Reading a binding site: heavy-chain and light-chain edits against CpcD

Target, CpcD from Cyanophyceae (the sequence may be one domain of it): MISSFQATDAKSEVIHPLEHPAPEIQPHQETVRITVTSSPEGVKAVIHDLHSRRFAEANDWCPPVPTGKVGEVMTVLMKRVWID
Starting binder, an antibody Fv with a heavy-chain and a light-chain variable domain: VH: EVKLHQSGAELVNPGASVKISCKAPGYLSLSPYFEWVKQRPGHGLEWIGEIRTDKGTTNYNEKFKDKATFTADTSSNTAYMQLSSLTSDDSAVYYCAKGAFEYWGQGTTVTVSS VL: DIELTQSPSSMYASLGERVTITCKASQDVDNELNWFQQKPGKSPKTLIYHADTLDDGVPSRFSGSGSGQDYSLIISSLEFEDMGIYYCLQLDDYPFTFGGGTKLELK

CpcD is a small linker protein of the cyanobacterial light-harvesting antenna. Residues are numbered sequentially along each chain shown, not by an antibody scheme. Every structure and every verdict on binding here is computed; nothing was measured.

The site on the target combines helix residues His48, Ser52, Arg53 and Asp60, strand residues Lys79, Val81 and Trp82, and loop residues Arg54, Phe55, Glu57 and Asp84. In the starting model, target Arg54 sits at the centre. Heavy-chain Glu35 and Glu50 form salt bridges with it, while heavy-chain Tyr33 and Ala100 and light-chain Leu91 and Phe96 lie against it. To one side, heavy-chain Arg52 and Lys55 pair with target Asp60. To the other, the first heavy-chain loop, residues 26 to 31, runs along Lys79, Val81, Trp82 and Asp84. Each candidate below is made from the best design so far and compared with it.

True or false: heavy-chain G26A with heavy-chain Y27F strengthens binding to the target.
Result: False; predicted binding is essentially unchanged, and the starting design stays the best so far. Gly26 begins with a backbone hydrogen bond to target Asp84, and Tyr27 only grazes Trp82. Ala26 gives up that bond but rests against Trp82 and Asp84, while Phe27 has no lasting contact. Two hydrogen bonds elsewhere also disappear, from heavy-chain Ser31 and light-chain Glu32. The contacts do not explain why the balance comes out even.

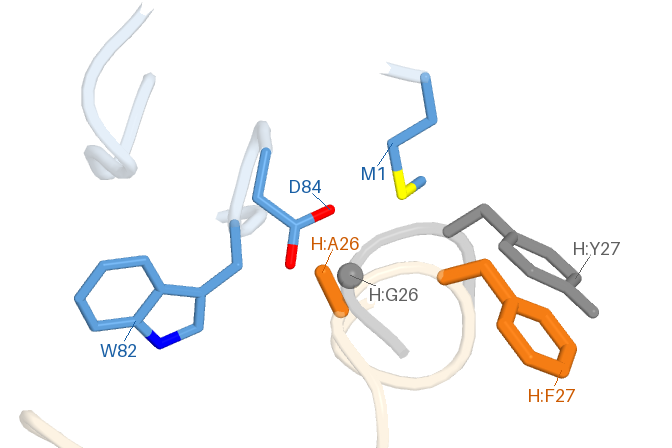
Close-up of heavy-chain G26A and Y27F, with the old side chains gray, the new ones orange, and target residues Met1, Trp82 and Asp84 blue. In every panel, a dashed line is a polar contact in that particular model; only those that persist from model to model count as bonds in the text.

How is the thermodynamic favourability of binding affected by heavy-chain G26R plus heavy-chain Y27L?
Result: It is predicted to be about the same, so the best design so far does not change. Arg26 replaces the backbone hydrogen bond to target Asp84 with a salt bridge to the same residue, and also reaches Pro27 and Trp82 of the target. Leu27 loses the light touch on Trp82. A likely reading is that a charge pair at this edge merely replaces what the glycine backbone already supplied.

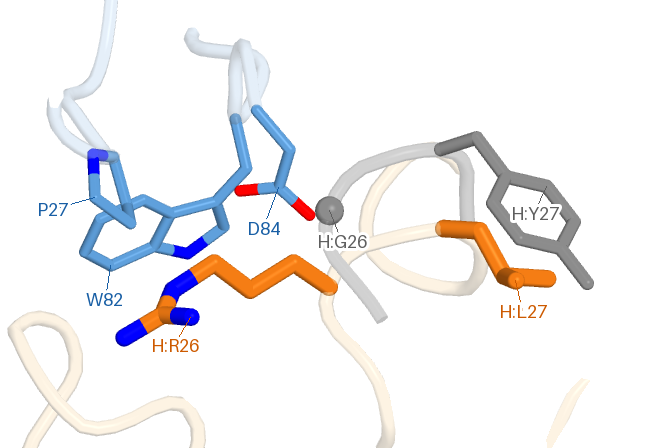
Close-up of heavy-chain G26R and Y27L, with target residues Pro27, Trp82 and Asp84.

Would heavy-chain S29Y together with heavy-chain Y33H leave the binder binding the target any differently from the best design so far?
Result: Yes, more weakly, by prediction; the candidate is dropped. Ser29 had a side-chain hydrogen bond to the backbone of target Trp82, and Tyr33 lay against Arg54 while hydrogen bonding to Glu57. The model does not place the new side chains reliably, so their contacts cannot be read. One possible reason is that histidine is a smaller ring than tyrosine and covers Arg54 less well, but the bulky Tyr29 may share the blame.

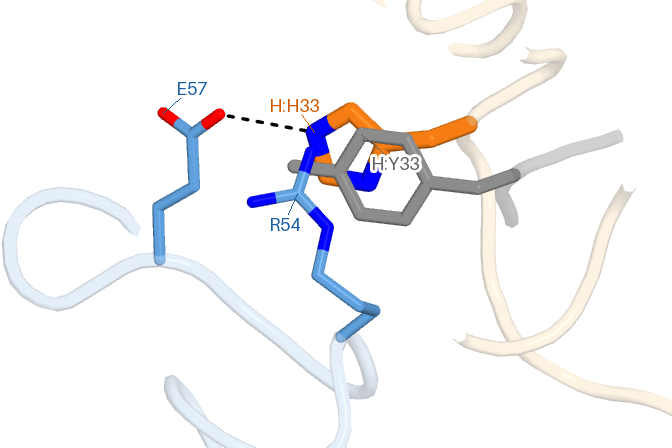
Close-up of heavy-chain Y33H, with target residues Arg54 and Glu57.

Does heavy-chain L30V, combined with light-chain Y49H, strengthen how the binder holds onto the target?
Result: No, predicted binding stays roughly where it was, and so does the best design so far. Leu30 sits against target Lys79 and Val81, with a backbone hydrogen bond to Lys79. Val30 keeps that bond and the contact with Val81, and trades its contact with the Lys79 side for one with Phe55. Light-chain residue 49 grazes target Arg53 before and after. Both residues at position 30 are greasy, which probably suits this patch.

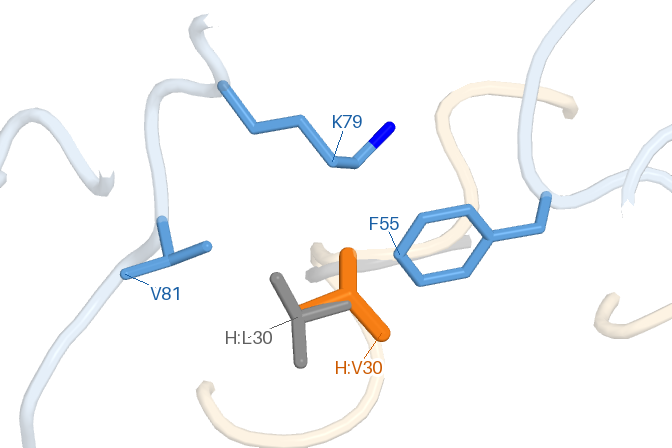
Close-up of heavy-chain L30V, with target residues Phe55, Lys79 and Val81.

Is the variant carrying heavy-chain L30V and heavy-chain E50Q an improvement over the best design so far?
Result: No, it is a predicted step backward, and it is not kept. L30V has just appeared in a candidate that held level, so attention falls on position 50, though the pair is not separated here. Glu50 formed a salt bridge with target Arg54; glutamine is similar in size but carries no charge. Losing that charge pair may be the cost in this setting, but the model gives no trustworthy view of either new side chain.

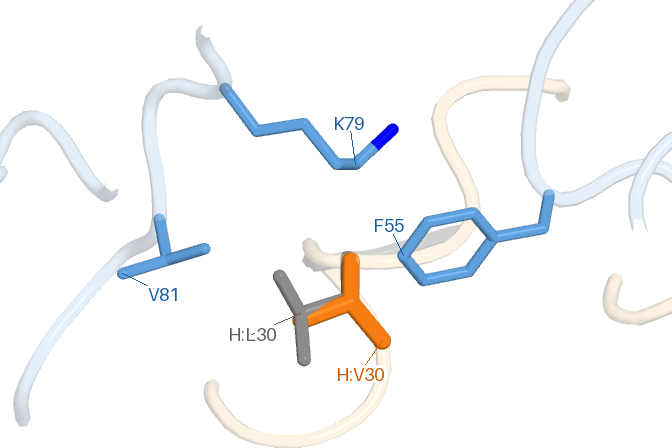
Close-up of heavy-chain L30V, with target residues Phe55, Lys79 and Val81.

Classify the variant with heavy-chain Y33F and light-chain E32Q as affinity-enhancing, affinity-reducing, or neutral toward the target.
Result: Affinity-enhancing, by prediction; it becomes the best design so far. Phe33 stays against target Arg54 and now Glu57, without tyrosine's hydrogen bond to Glu57. Light-chain Gln32 still touches Ser52 but loses its hydrogen bond there. Nearby, heavy-chain Ser31 now lies against Arg54, while Gly26 and Ser29 each lose a hydrogen bond. Fewer polar contacts yet a better verdict suggests that the ring face matters more than the hydroxyl, though the two edits are not told apart.

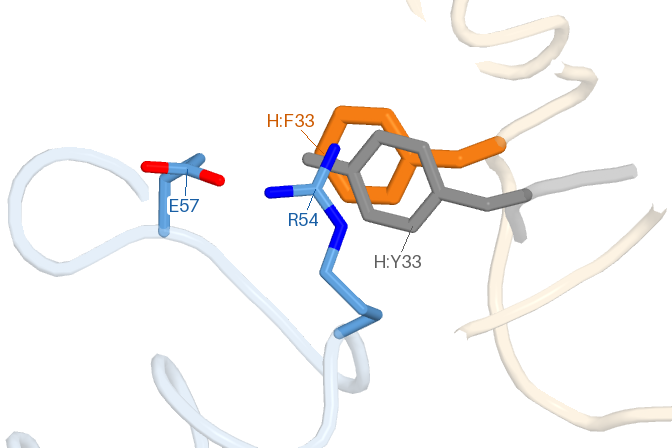
Close-up of heavy-chain Y33F, with target residues Arg54 and Glu57.

True or false: heavy-chain F33V with heavy-chain E35K strengthens binding to the target.
Result: False; binding is predicted to get far weaker, and the best design so far stands. Phe33 covered target Arg54 and Glu57, and Glu35 held Arg54 in a salt bridge. Valine has no aromatic ring, and lysine puts a positive charge where a negative one faced an arginine. That charge reversal is a plausible main cause, but both edits hit the same spot and the new contacts cannot be read with confidence.

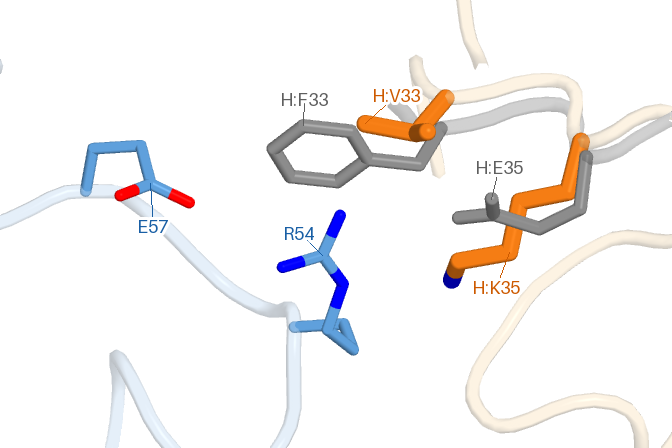
Close-up of heavy-chain F33V and E35K, laid onto the earlier design's pose, with target residues Arg54 and Glu57.

How is the thermodynamic favourability of binding affected by heavy-chain A100I plus light-chain L91M?
Result: It is predicted to go up, and this candidate becomes the best design so far. Ala100 touched only target Arg54; the larger Ile100 reaches Arg53 as well. Light-chain Met91 keeps the contact with Arg54 that Leu91 had. Light-chain His50 gains a hydrogen bond to the backbone of Ser52, while Gln32 loses its firmer contact with that residue. The added greasy surface at position 100 probably helps, though L91M may contribute.

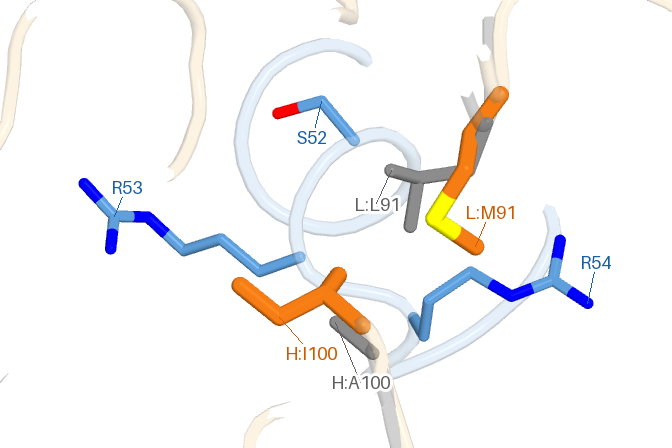
Close-up of heavy-chain A100I and light-chain L91M, with target residues Ser52, Arg53 and Arg54.

Would heavy-chain P32S together with light-chain M91A leave the binder binding the target any differently from the best design so far?
Result: Yes, far more weakly, by prediction, so neither edit is carried forward. Heavy-chain Pro32 makes only light contact with target Arg54, Phe55 and Lys79, whereas light-chain Met91 lies squarely against Arg54. Alanine is much smaller than methionine, so lost cover over Arg54 is one possible reason. The size of the drop cannot be assigned to either edit, and the new side chains are not placed dependably.

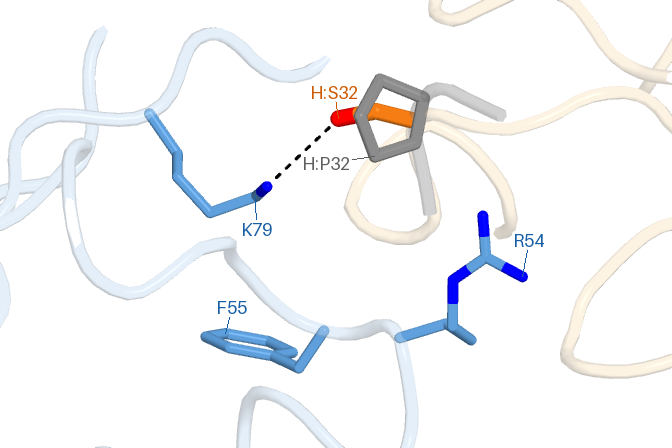
Close-up of heavy-chain P32S, with target residues Arg54, Phe55 and Lys79.

Does heavy-chain F33Y, combined with light-chain D55A, strengthen how the binder holds onto the target?
Result: No, binding is predicted to get weaker, and Phe33 stays. Tyr33 recovers the hydrogen bond to target Glu57 and still lies against Arg54, but no longer against Glu57. Light-chain residue 55 has no lasting contact with the target in either form. The likelier source of the loss is therefore the added hydroxyl, which makes this ring more polar, although D55A could act indirectly.

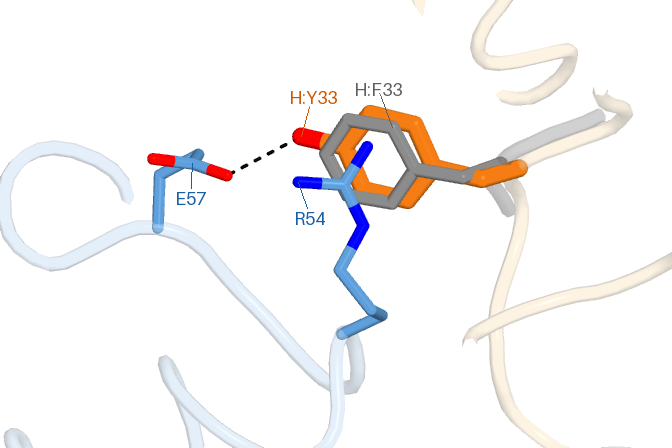
Close-up of heavy-chain F33Y, with target residues Arg54 and Glu57.

Is the variant carrying heavy-chain R52K and light-chain Y94W an improvement over the best design so far?
Result: No, it is a predicted step backward, and it is set aside. Lys52 keeps the salt bridges that Arg52 makes with target Glu57 and Asp60. However, heavy-chain Asp54 now comes close to Asp60, placing like charges together. Light-chain Trp94 loses the hydrogen bond that Tyr94 made to Arg54 and finds no lasting contact. That lost bond is a reasonable suspect, but the edits came as a pair.

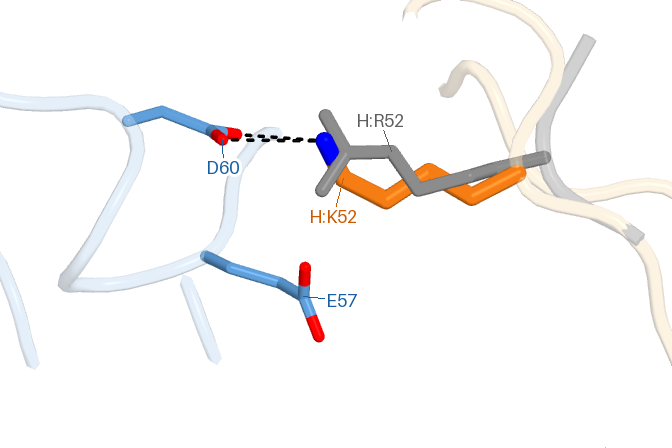
Close-up of heavy-chain R52K, with target residues Glu57 and Asp60.

Classify the variant with heavy-chain I100L and light-chain Q32E as affinity-enhancing, affinity-reducing, or neutral toward the target.
Result: Neutral, by prediction, and the best design so far is unchanged. Leu100 lies against target Arg53 and Arg54 just as Ile100 does. Light-chain Glu32 sits more firmly against Ser52 than Gln32, but Tyr94 loses its hydrogen bond to Arg54. Isoleucine and leucine are equally large and greasy, which probably explains why the swap at position 100 is tolerated.

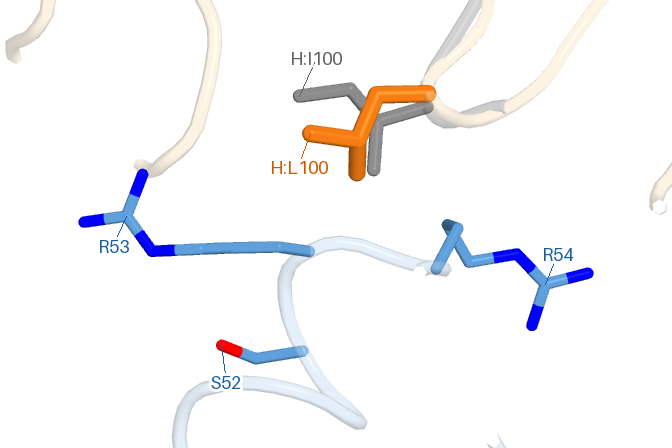
Close-up of heavy-chain I100L, with target residues Ser52, Arg53 and Arg54.

True or false: heavy-chain S31G with light-chain M91V strengthens binding to the target.
Result: False; binding is predicted to be far weaker, and both original residues stay. Heavy-chain Ser31 lies against target Arg54 and uses its side chain to hydrogen bond to that residue's backbone. Glycine has no side chain with which to do either. Light-chain Val91 is also smaller than Met91, which touches Arg54 too. Either loss could matter, and the model does not settle where the new residues sit.

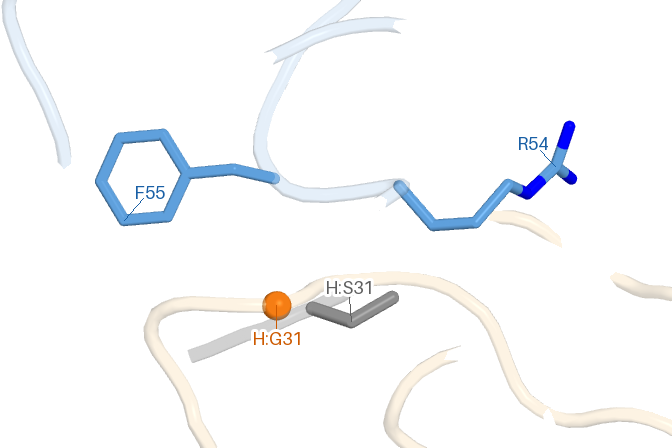
Close-up of heavy-chain S31G, with target residues Arg54 and Phe55.

How is the thermodynamic favourability of binding affected by heavy-chain E35D plus heavy-chain E50S?
Result: It is predicted to go up, and the pair joins the best design so far. Asp35 keeps the salt bridge with target Arg54 despite its shorter side chain. Ser50 gives up the second salt bridge and only brushes Arg54, while heavy-chain Gly99 gains a backbone hydrogen bond to it. One acid may be enough here once the surroundings adjust, so the earlier setback with E50Q does not show that position 50 always needs a charge.

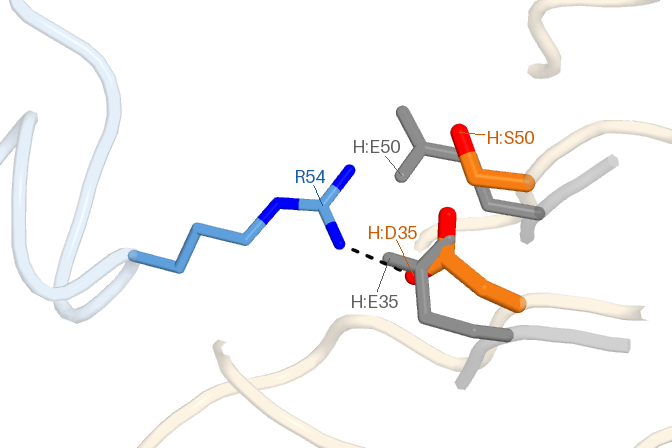
Close-up of heavy-chain E35D and E50S, with target residue Arg54.

Would heavy-chain P32D together with heavy-chain G99L leave the binder binding the target any differently from the best design so far?
Result: Yes, far more weakly, by prediction; the candidate is rejected. Asp32 gains a salt bridge with target Lys79, and Ser29 regains contact with Trp82. Against that, Leu99 loses Gly99's backbone hydrogen bond to Arg54 and only skims Arg53 and Arg54, and light-chain Tyr94 loses its hydrogen bond to Arg54. The new charge pair evidently does not make up for the rest, perhaps because the central arginine is held less well.

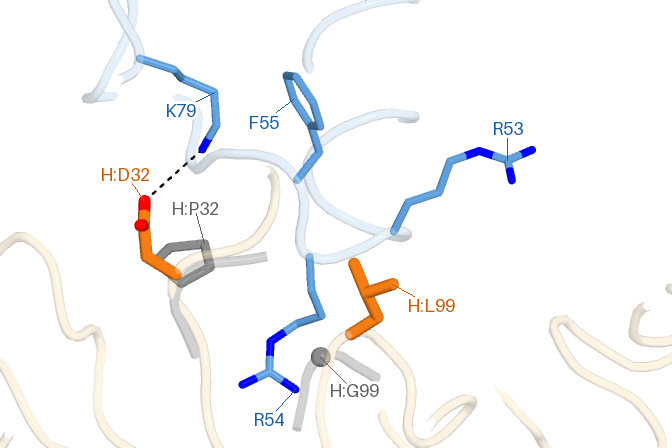
Close-up of heavy-chain P32D and G99L, with target residues Arg53, Arg54, Phe55 and Lys79.

Does heavy-chain Y27N, combined with light-chain F96D, strengthen how the binder holds onto the target?
Result: No, binding is predicted to weaken, and the best design so far is retained. Asn27 turns a glancing contact into a hydrogen bond with target Asp84. Light-chain Asp96 swaps Phe96's broad contact with Arg54 for a salt bridge. Both edits look attractive on paper, yet the verdict falls. Losing the aromatic surface over Arg54 is a likely reason, though Y27N is not ruled out.

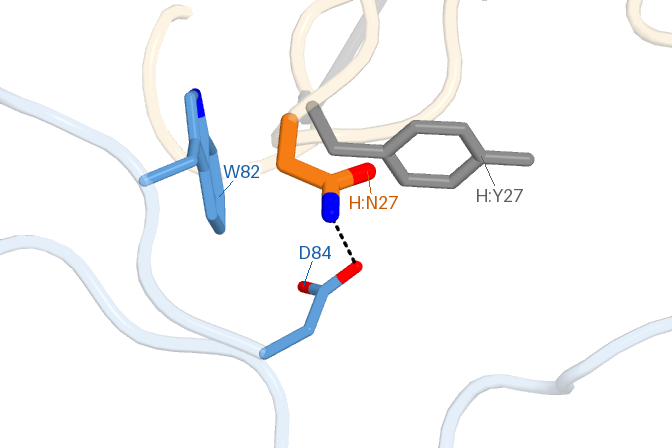
Close-up of heavy-chain Y27N, with target residues Trp82 and Asp84.

The overall best is therefore the design with heavy-chain Y33F, E35D, E50S and A100I and light-chain E32Q and L91M. It is predicted to bind far better than the start, through an interface modelled with moderate confidence.
Final binder: VH: EVKLHQSGAELVNPGASVKISCKAPGYLSLSPFFDWVKQRPGHGLEWIGSIRTDKGTTNYNEKFKDKATFTADTSSNTAYMQLSSLTSDDSAVYYCAKGIFEYWGQGTTVTVSS VL: DIELTQSPSSMYASLGERVTITCKASQDVDNQLNWFQQKPGKSPKTLIYHADTLDDGVPSRFSGSGSGQDYSLIISSLEFEDMGIYYCLQMDDYPFTFGGGTKLELK

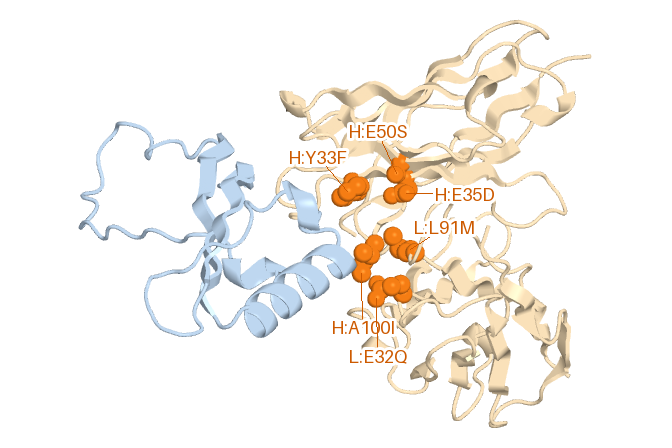
The whole final complex, with the target pale blue, the binder pale orange, and side chains that differ from the start shown as orange spheres.

What does this target want from a binder? Above all, the predictions favor a close wrap around target Arg54. Heavy-chain position 33 favors phenylalanine: candidates with tyrosine, histidine or valine there all fared worse than those with phenylalanine or the design they came from, though always with a partner edit. Position 35 favors an acid, and lysine there should be avoided. Position 50 is less clear, since glutamine accompanied a loss and serine a gain. Heavy-chain position 100 favors a large greasy residue, isoleucine or leucine. On the light chain, methionine at 91 and phenylalanine at 96 supply cover; smaller residues at 91 and an acid at 96 appeared only in weaker candidates.

Around that centre, keep heavy-chain Ser31 and Gly99 for their hydrogen bonds to Arg54, and Pro32, whose two replacements both came with large losses, though never alone. Arg52 and Lys55 offer positive charge to target Glu57 and Asp60; Lys55 was never varied. Valine or leucine at position 30 suits the patch around Val81. The edge near Trp82 and Asp84 is more forgiving, and extra polar contacts there bring no predicted gain. The broader caution is that a new salt bridge or hydrogen bond is a poor trade if it costs cover over Arg54.